# A nanobody against the bacterial UPF0235 protein DMD54_11460

The surface this nanobody covered centred on a short loop between two helical stretches of its target, the bacterial UPF0235 protein DMD54_11460. That loop offered nonpolar side chains to lean against and backbone groups free to form hydrogen bonds. A second loop and the target's N-terminal segment bordered the site.

Target sequence: MSHPLGPPHGPGGLTARLVLHVVPRAATTAVAGRHGDAIKIRIAAPPVDGAANDELVRFLAQRLGIPRSAIRITAGESARRKTVSIGGIATAAAIRLLEGV

Starting nanobody: QLQLQESGPGLVKPSETLSLTCTVSGGSIIRPGVYWGWIRQPPGKGLEWIGHIYYAGYTEYNPSLENRVTISVDTSKNQFSLKLSSVTAADTAVYYCARFLLDFTDDRISLSGYRGQGTLVTVSS

The predicted pose of the binder on its target:
């Protein structure tokens, strides 16, 4: 059986934008309600050397069913309040998956 | 039990559009990390990936075919479809619809072992 040719290419146009409040050093990575207008996410990683950001991206990819390479932190890379761009999914669908079961 | 079934014409004239539908039963096409797609096997050759779609609309196509291929999903009917335009004899193949899974460790999207029985589409005048 042949493998699929080449890496996946994302289509243009479908991009979610999320505002998050990240709390590192948690026991488990999980969505933890809201912090103002942001979705609060506890991160099971220390806030050093990008570890919390790497864990955030891993968690979002798994929860949303989207490749990690389609997820970018576009603002607040070193801040608790972060803006994230996610290709391949609409904002409403991403919020529904993060805040639902 | 999840089942995939191809449907559509088995004979298509050159320059026309090949059109197939895959009906998914025994499970929803709305599943995080699950992708739905098409592969084909020309006579005497190996399997060739055509493309796949995520239920939210995200698509990926084989670069050699992307100018001619469209994959669509209809979540209300639990179906997805293939259109391949401007066909030639080289497009004669057994076409399979299939389930693909995203591997979150390396971003690979690969066959999961669930596919239809396949349908032969012959391109002939």
């Amino acid at each position: 059986m042949s493998h699929p040719l080449g890496p996946p290419h994302g289509p243009g146009g479908l991009t979610a934008r999320l505002v998050l409040h990240v709390v590192p050093r948690a026991a488990t990575t999980a969505v933890a309600g809201r912090h103002g207008d942001a979705i609060k996410i506890r991160i099971a990683a220390p806030p050093v050397d990008g570890a919390a950001n790497d864990e955030l991206v891993r968690f979002l990819a798994q929860r949303l069913g989207i490749p990690r390479s389609a997820i970018r932190i576009t603002a607040g890379e070193s801040a608790r309040r972060k803006t994230v761009s996610i290709g391949g999914i609409a904002t409403a669908a991403a919020i529904r998956l993060l805040e639902g079961v | 039990q999840l089942q995939l079934q191809e449907s559509g014409p088995g004979l298509v004239k050159p320059s026309e559009t090949l059109s197939l539908t895959c009906t998914v039963s025994g499970g929803s096409i709305i599943r995080p990390g699950v992708y739905w797609g098409w592969i084909r096997q020309p006579p005497g050759k190996g399997l060739e990936w055509i493309g796949h779609i995520y239920y939210a609309g995200y698509t990926e196509y084989n670069p050699s075919l992307e100018n001619r291929v469209t994959i669509s999903v209809d979540t209300s009917k639990n179906q997805f479809s293939l259109k391949l335009s401007s066909v030639t004899a080289a497009d004669t193949a057994v076409y399979y619809c299939a389930r693909f899974l995203l591997d979150f460790t390396d971003d690979r999207i690969s066959l999961s072992g669930y596919r239809g029985q396949g349908t032969l589409v012959t391109v002939s005048s």

Numbering is sequential along each chain and follows no antibody scheme. All structures and binding changes here were computed by a model, and none was measured.

At the start, the binder's Y35 in CDR1 and Y54 in CDR2 hydrogen bonded to the backbone of target G65 and L64, respectively. From CDR3, L102 lay against target I66 and P67, F104 covered A61, Q62 and G65, and D107 hydrogen bonded to R68 and S69. Each trial made one mutation in the template, meaning the best design up to that point, and was compared with it.

## The CDR2 edge

Trial 1 changed A to L at position 56, and the variant was predicted to bind better. The alanine had only grazed target L14, whereas the leucine rested against target I89. Binder Y58 also picked up a contact with target P67. The longer aliphatic chain probably reached nonpolar surface that a methyl group could not, and L56 became part of the template.

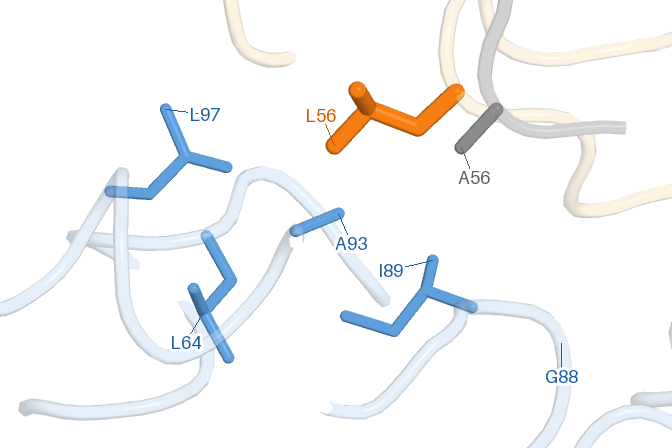
A to L at position 56, with the old side chain in gray, the new one in orange, and target L64, G88, I89, A93 and L97 in blue. In every panel, a dashed line is a polar contact in that particular model; the text follows the consensus of the predictions, so the two can differ.

## CDR3 and the target's N-terminal segment

In trial 2, S to Q at position 110 left predicted affinity about the same. Serine had made only glancing contact with target L5, and glutamine found no lasting partner. Exchanging one polar side chain for another seemed to matter little so far out on the rim, and the template kept S110.

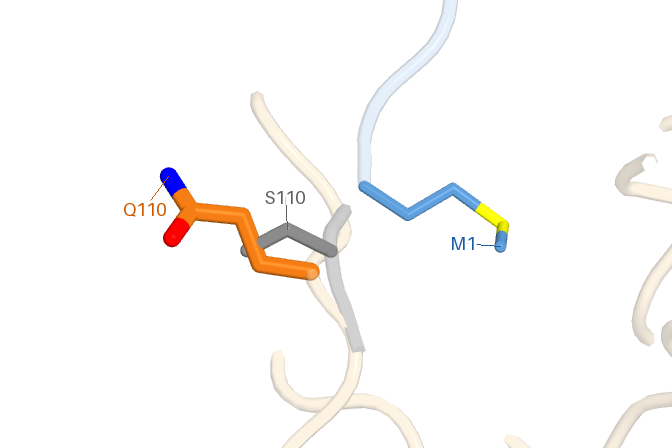
S to Q at position 110, shown with target M1.

Trial 3, R to W at position 108, gave far lower predicted affinity. Arginine had scarcely met target L5, yet with tryptophan the nanobody could not be placed on the target with confidence. So faint a contact does not explain the drop. A rigid, bulky ring in place of a flexible, charged chain may have disturbed the shape of CDR3. R108 stayed.

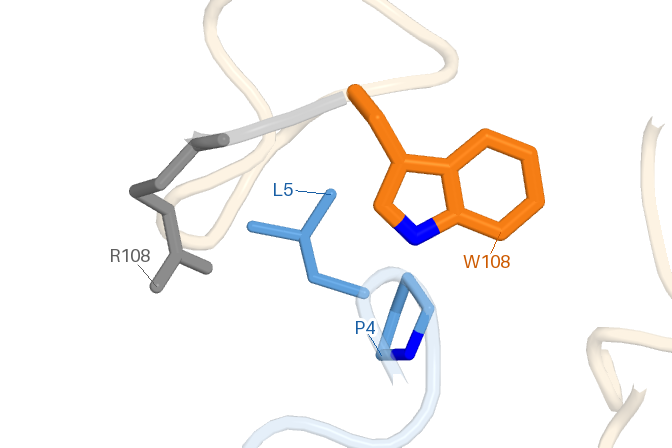
R to W at position 108, with the variant laid onto the earlier design's pose beside target P4 and L5.

With I to P at position 109, the variant in trial 4 was predicted to bind worse. Proline touched target L5 as isoleucine had, but contacts disappeared elsewhere: binder Y58 left target P67, F104 left G65, and T105 lost its backbone hydrogen bond to R68. Proline restricts the backbone and has no amide hydrogen, so it plausibly bent CDR3 away from its earlier fit. The mutation was dropped.

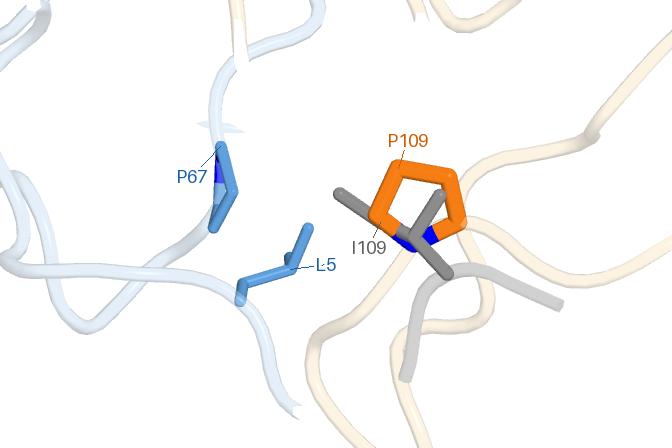
I to P at position 109, shown with target L5 and P67.

## CDR1 beside the central loop

Trial 5 changed Y to L at position 35, and predicted affinity fell sharply. The tyrosine had hydrogen bonded to the backbone of target G65, while the leucine variant had no reliable bound arrangement. Leucine has neither the hydroxyl nor the reach of tyrosine, which suggests that an anchor to the central loop was lost. The template retained Y35.

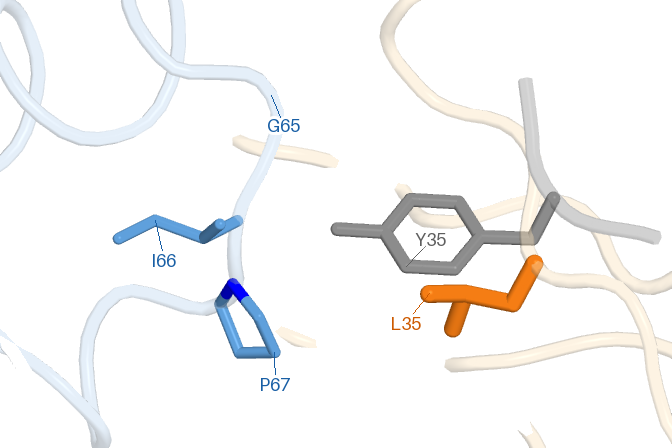
Y to L at position 35, shown with target G65, I66 and P67.

P to I at position 32, in trial 6, produced a variant predicted to bind far better. Proline had held no consistent contact, but isoleucine settled against L97 on a target helix. CDR2 gained too, with L56 reaching target A93, Y58 reaching A70, and T59 hydrogen bonding to the backbone of G10. Both the added nonpolar contact and a backbone freed from proline could have contributed. I32 joined L56 in the template.

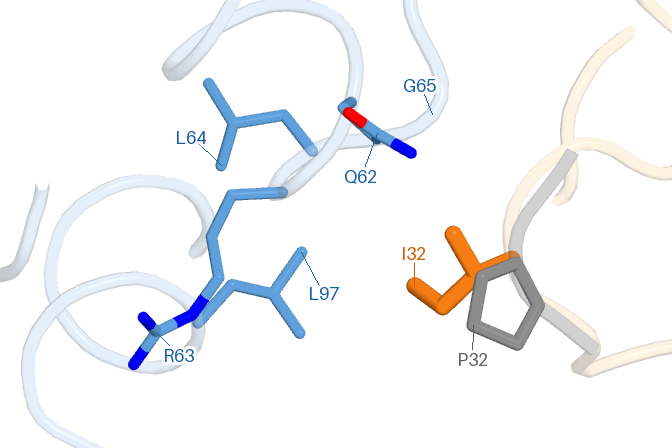
P to I at position 32, shown with target Q62, R63, L64, G65 and L97.

## CDR2 and CDR1 along the target loops

Trial 7 changed Y to F at position 58, with predicted affinity essentially unchanged. Tyrosine had lain against target I66, P67, A70 and G88, and its backbone hydrogen bonded to that of G88. Phenylalanine preserved this bond and the packing with P67 and G88, although binder T59 lost its bond to target G10. The hydroxyl appeared dispensable, but removing it offered no advantage, so Y58 remained.

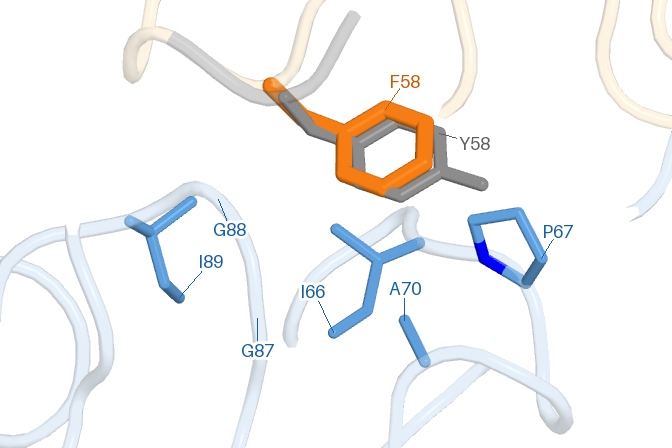
Y to F at position 58, shown with target I66, P67, A70, G87, G88 and I89.

In trial 8, Y to V at position 58 was predicted to bind far worse. Valine touched only target G88, and the backbone hydrogen bond was gone. The nanobody shifted on the target, separating binder L56 from A93 and breaking the salt bridge between binder D107 and R68. A short, branched side chain apparently could not span the two target loops as the ring had, and the template was left alone.

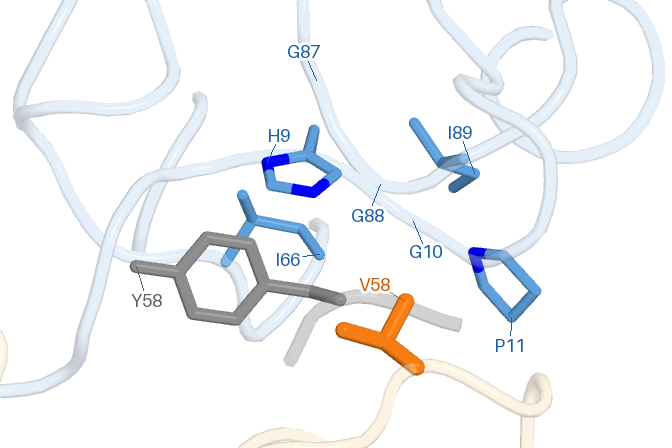
Y to V at position 58, shown with target H9, G10, P11, I66, G87, G88 and I89.

Trial 9, G to E at position 57, lowered predicted affinity by a wide margin. Glycine had sat just within reach of target G88, while glutamate brushed A90 and A93 in an altered orientation. Framework residues I39, L47 and W49 now met target L5, but L56 lost I89 and A93, and Y54 no longer packed against L64. There was probably little room for a charged side chain here, or the CDR2 turn needed backbone angles that glycine adopts most easily. G57 was kept.

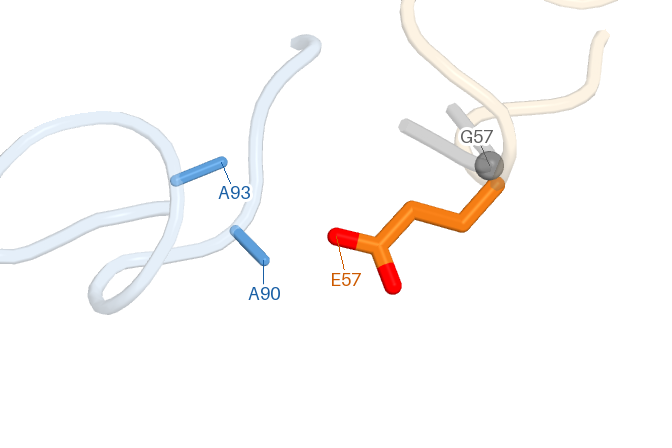
G to E at position 57, with the old binder laid onto the new pose near target A90 and A93.

After Y to S at position 35 in trial 10, the nanobody was predicted to bind far worse. Serine neither kept the bond to target G65 nor found another stable contact, and the binder moved. Its I32 slid from target L97 to G65, L56 met L97, and Y54 gained P67 while losing its hydrogen bond and packing with L64. Together with the leucine variant, this suggested that position 35 needed a hydroxyl held out on a long, rigid ring. Y35 again stayed.

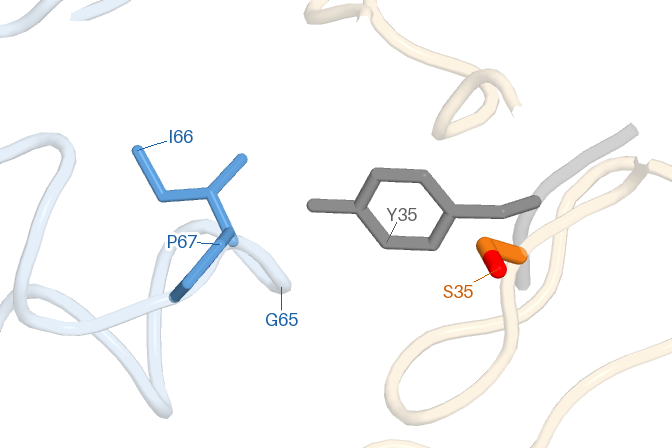
Y to S at position 35, shown with target G65, I66 and P67.

## Around the rim

Trial 11 changed D to T at position 106 in CDR3, and predicted affinity was higher. Both residues merely skimmed target R68, and the only other difference was the loss of the bond between binder T59 and target G10. The contacts therefore do not account for the gain. Removing a negative charge next to binder D107 might have favored the loop's bound shape, though that is conjecture. T106 was carried forward with I32 and L56.

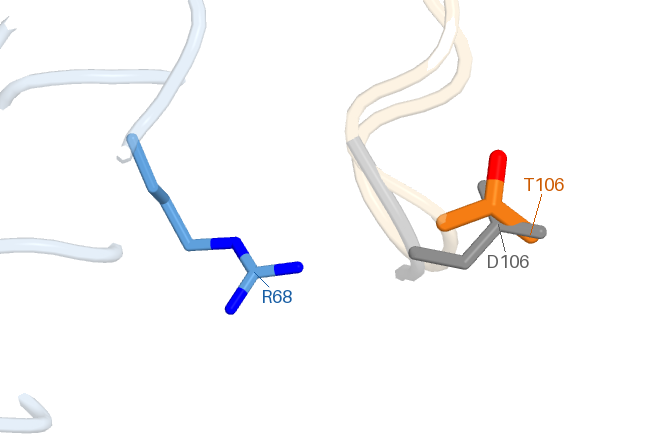
D to T at position 106, shown with target R68.

For trial 12, E to K at position 60 in CDR2, the model predicted worse binding. Glutamate had been in marginal contact with target H9 and P67. Lysine hydrogen bonded to the backbone of target P4, and binder I32 added a contact with L64, so the contacts alone gave no reason for a decline. The charge reversal may have cost more than a bond to a probably mobile terminal segment returned. The template kept E60.

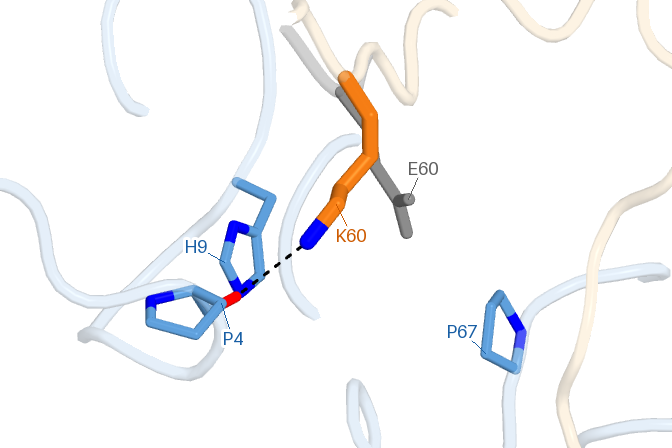
E to K at position 60, shown with target P4, H9 and P67.

I to R at position 32, in trial 13, was predicted to bind about as well as the template. Arginine gave up the contact with target L97, instead lying along R63 and hydrogen bonding to the backbone of Q62. Binder L56 also lost target A93. The new contacts may have offset the old ones, or much of the earlier gain at this position may have come from removing proline. I32 remained in place.

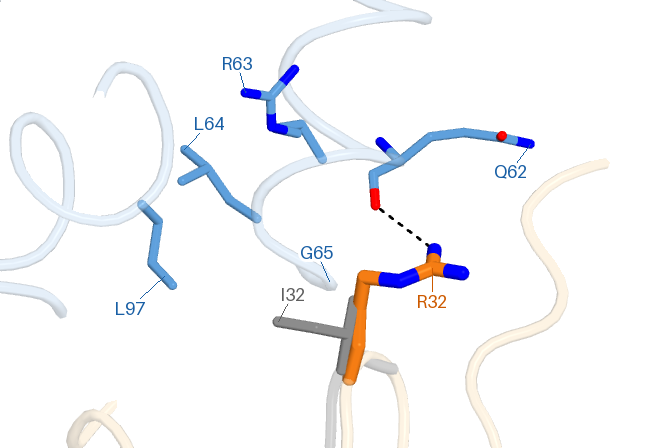
I to R at position 32, shown with target Q62, R63, L64, G65 and L97.

## Position 58 between the target loops

Trial 14 changed Y to D at position 58, and predicted affinity was far lower. Where tyrosine had bridged target I66, P67, A70 and G88, the aspartate variant yielded no trustworthy placement. A short carboxylate is costly to remove from water, and this largely nonpolar patch presumably offered little in return. The mutation was set aside.

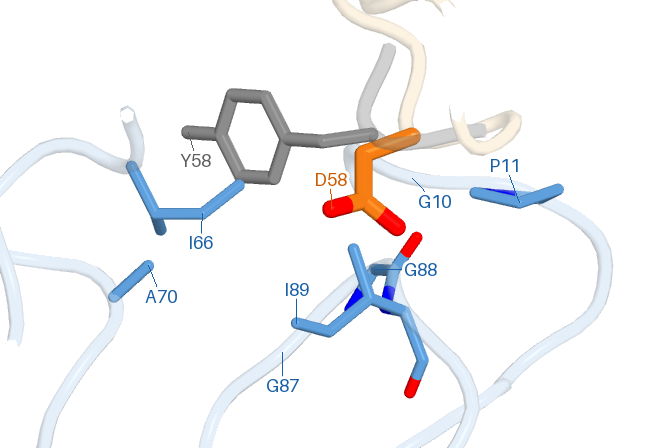
Y to D at position 58, with the variant laid onto the earlier design's pose among target G10, P11, I66, A70, G87, G88 and I89.

In trial 15, Y to A at position 58 gave a variant predicted to bind far worse. Alanine still touched target G88 but lost the backbone hydrogen bond and the packing with I66, P67 and A70. As with valine, being nonpolar seemed insufficient without the breadth of a ring. Y58 was retained.

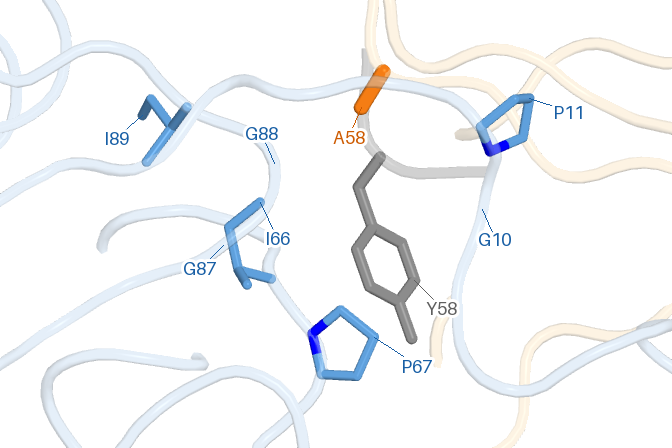
Y to A at position 58, shown with target G10, P11, I66, P67, G87, G88 and I89.

Trial 16 repeated Y to F at position 58, now on the template carrying T106, and predicted affinity held about level. Phenylalanine reproduced tyrosine's packing with target I66, P67, A70 and G88, kept the backbone bond to G88, and also touched G87. This supported the inference that the aromatic ring did the work at this position. The template stayed as it was.

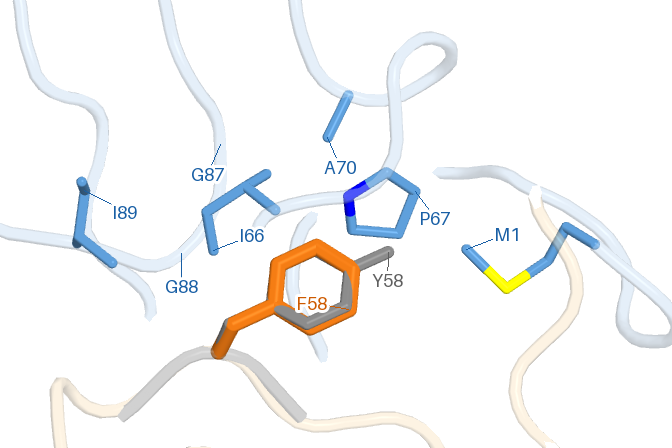
Y to F at position 58, shown with target M1, I66, P67, A70, G87, G88 and I89.

## The whole interface

The best design was the one from trial 11, combining A to L at position 56, P to I at position 32 and D to T at position 106. It was predicted to bind far better than the starting nanobody, and its interface was modelled with confidence.

Final nanobody: QLQLQESGPGLVKPSETLSLTCTVSGGSIIRIGVYWGWIRQPPGKGLEWIGHIYYLGYTEYNPSLENRVTISVDTSKNQFSLKLSSVTAADTAVYYCARFLLDFTTDRISLSGYRGQGTLVTVSS

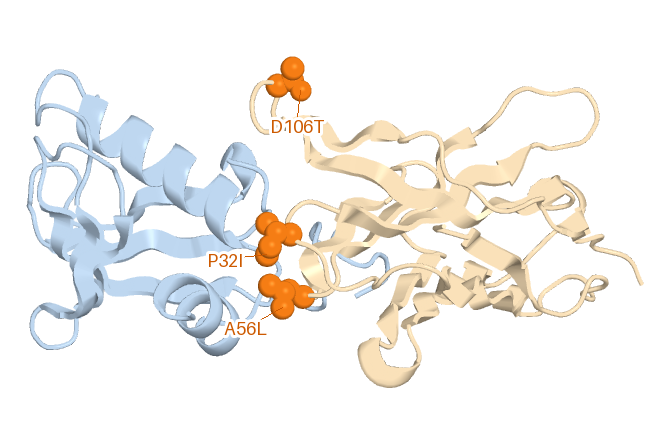
The whole final complex, with the target in pale blue, the binder in pale orange, and the side chains that differ from the start as orange spheres.

The predictions favored a binder that held the target's central loop through its backbone and covered the nonpolar surface beside it. That meant tyrosine at position 35 to reach target G65, and an aromatic ring, tyrosine or phenylalanine, at 58 to span P67 and G88. Leucine at 56 suited target I89 and A93. Position 32 was more tolerant, with isoleucine against L97 and arginine along R63 faring similarly, and threonine was preferred to aspartate at 106 for reasons the contacts left open.

Binder Y54, L102 and F104 supplied large side chains over target A61 to P67, while T105 bonded through its backbone to R68 and the acidic D107 engaged R68 and S69. None of these was mutated, so their importance was inferred from contacts alone.

The predictions disfavored small or acidic residues at 58, leucine or serine at 35, glutamate in place of G57, lysine at 60, tryptophan at 108, and proline at 32 or 109. Several of those positions hardly touched the target, so the favored designs appeared to depend on the shape of the binder's loops as well as on their direct contacts.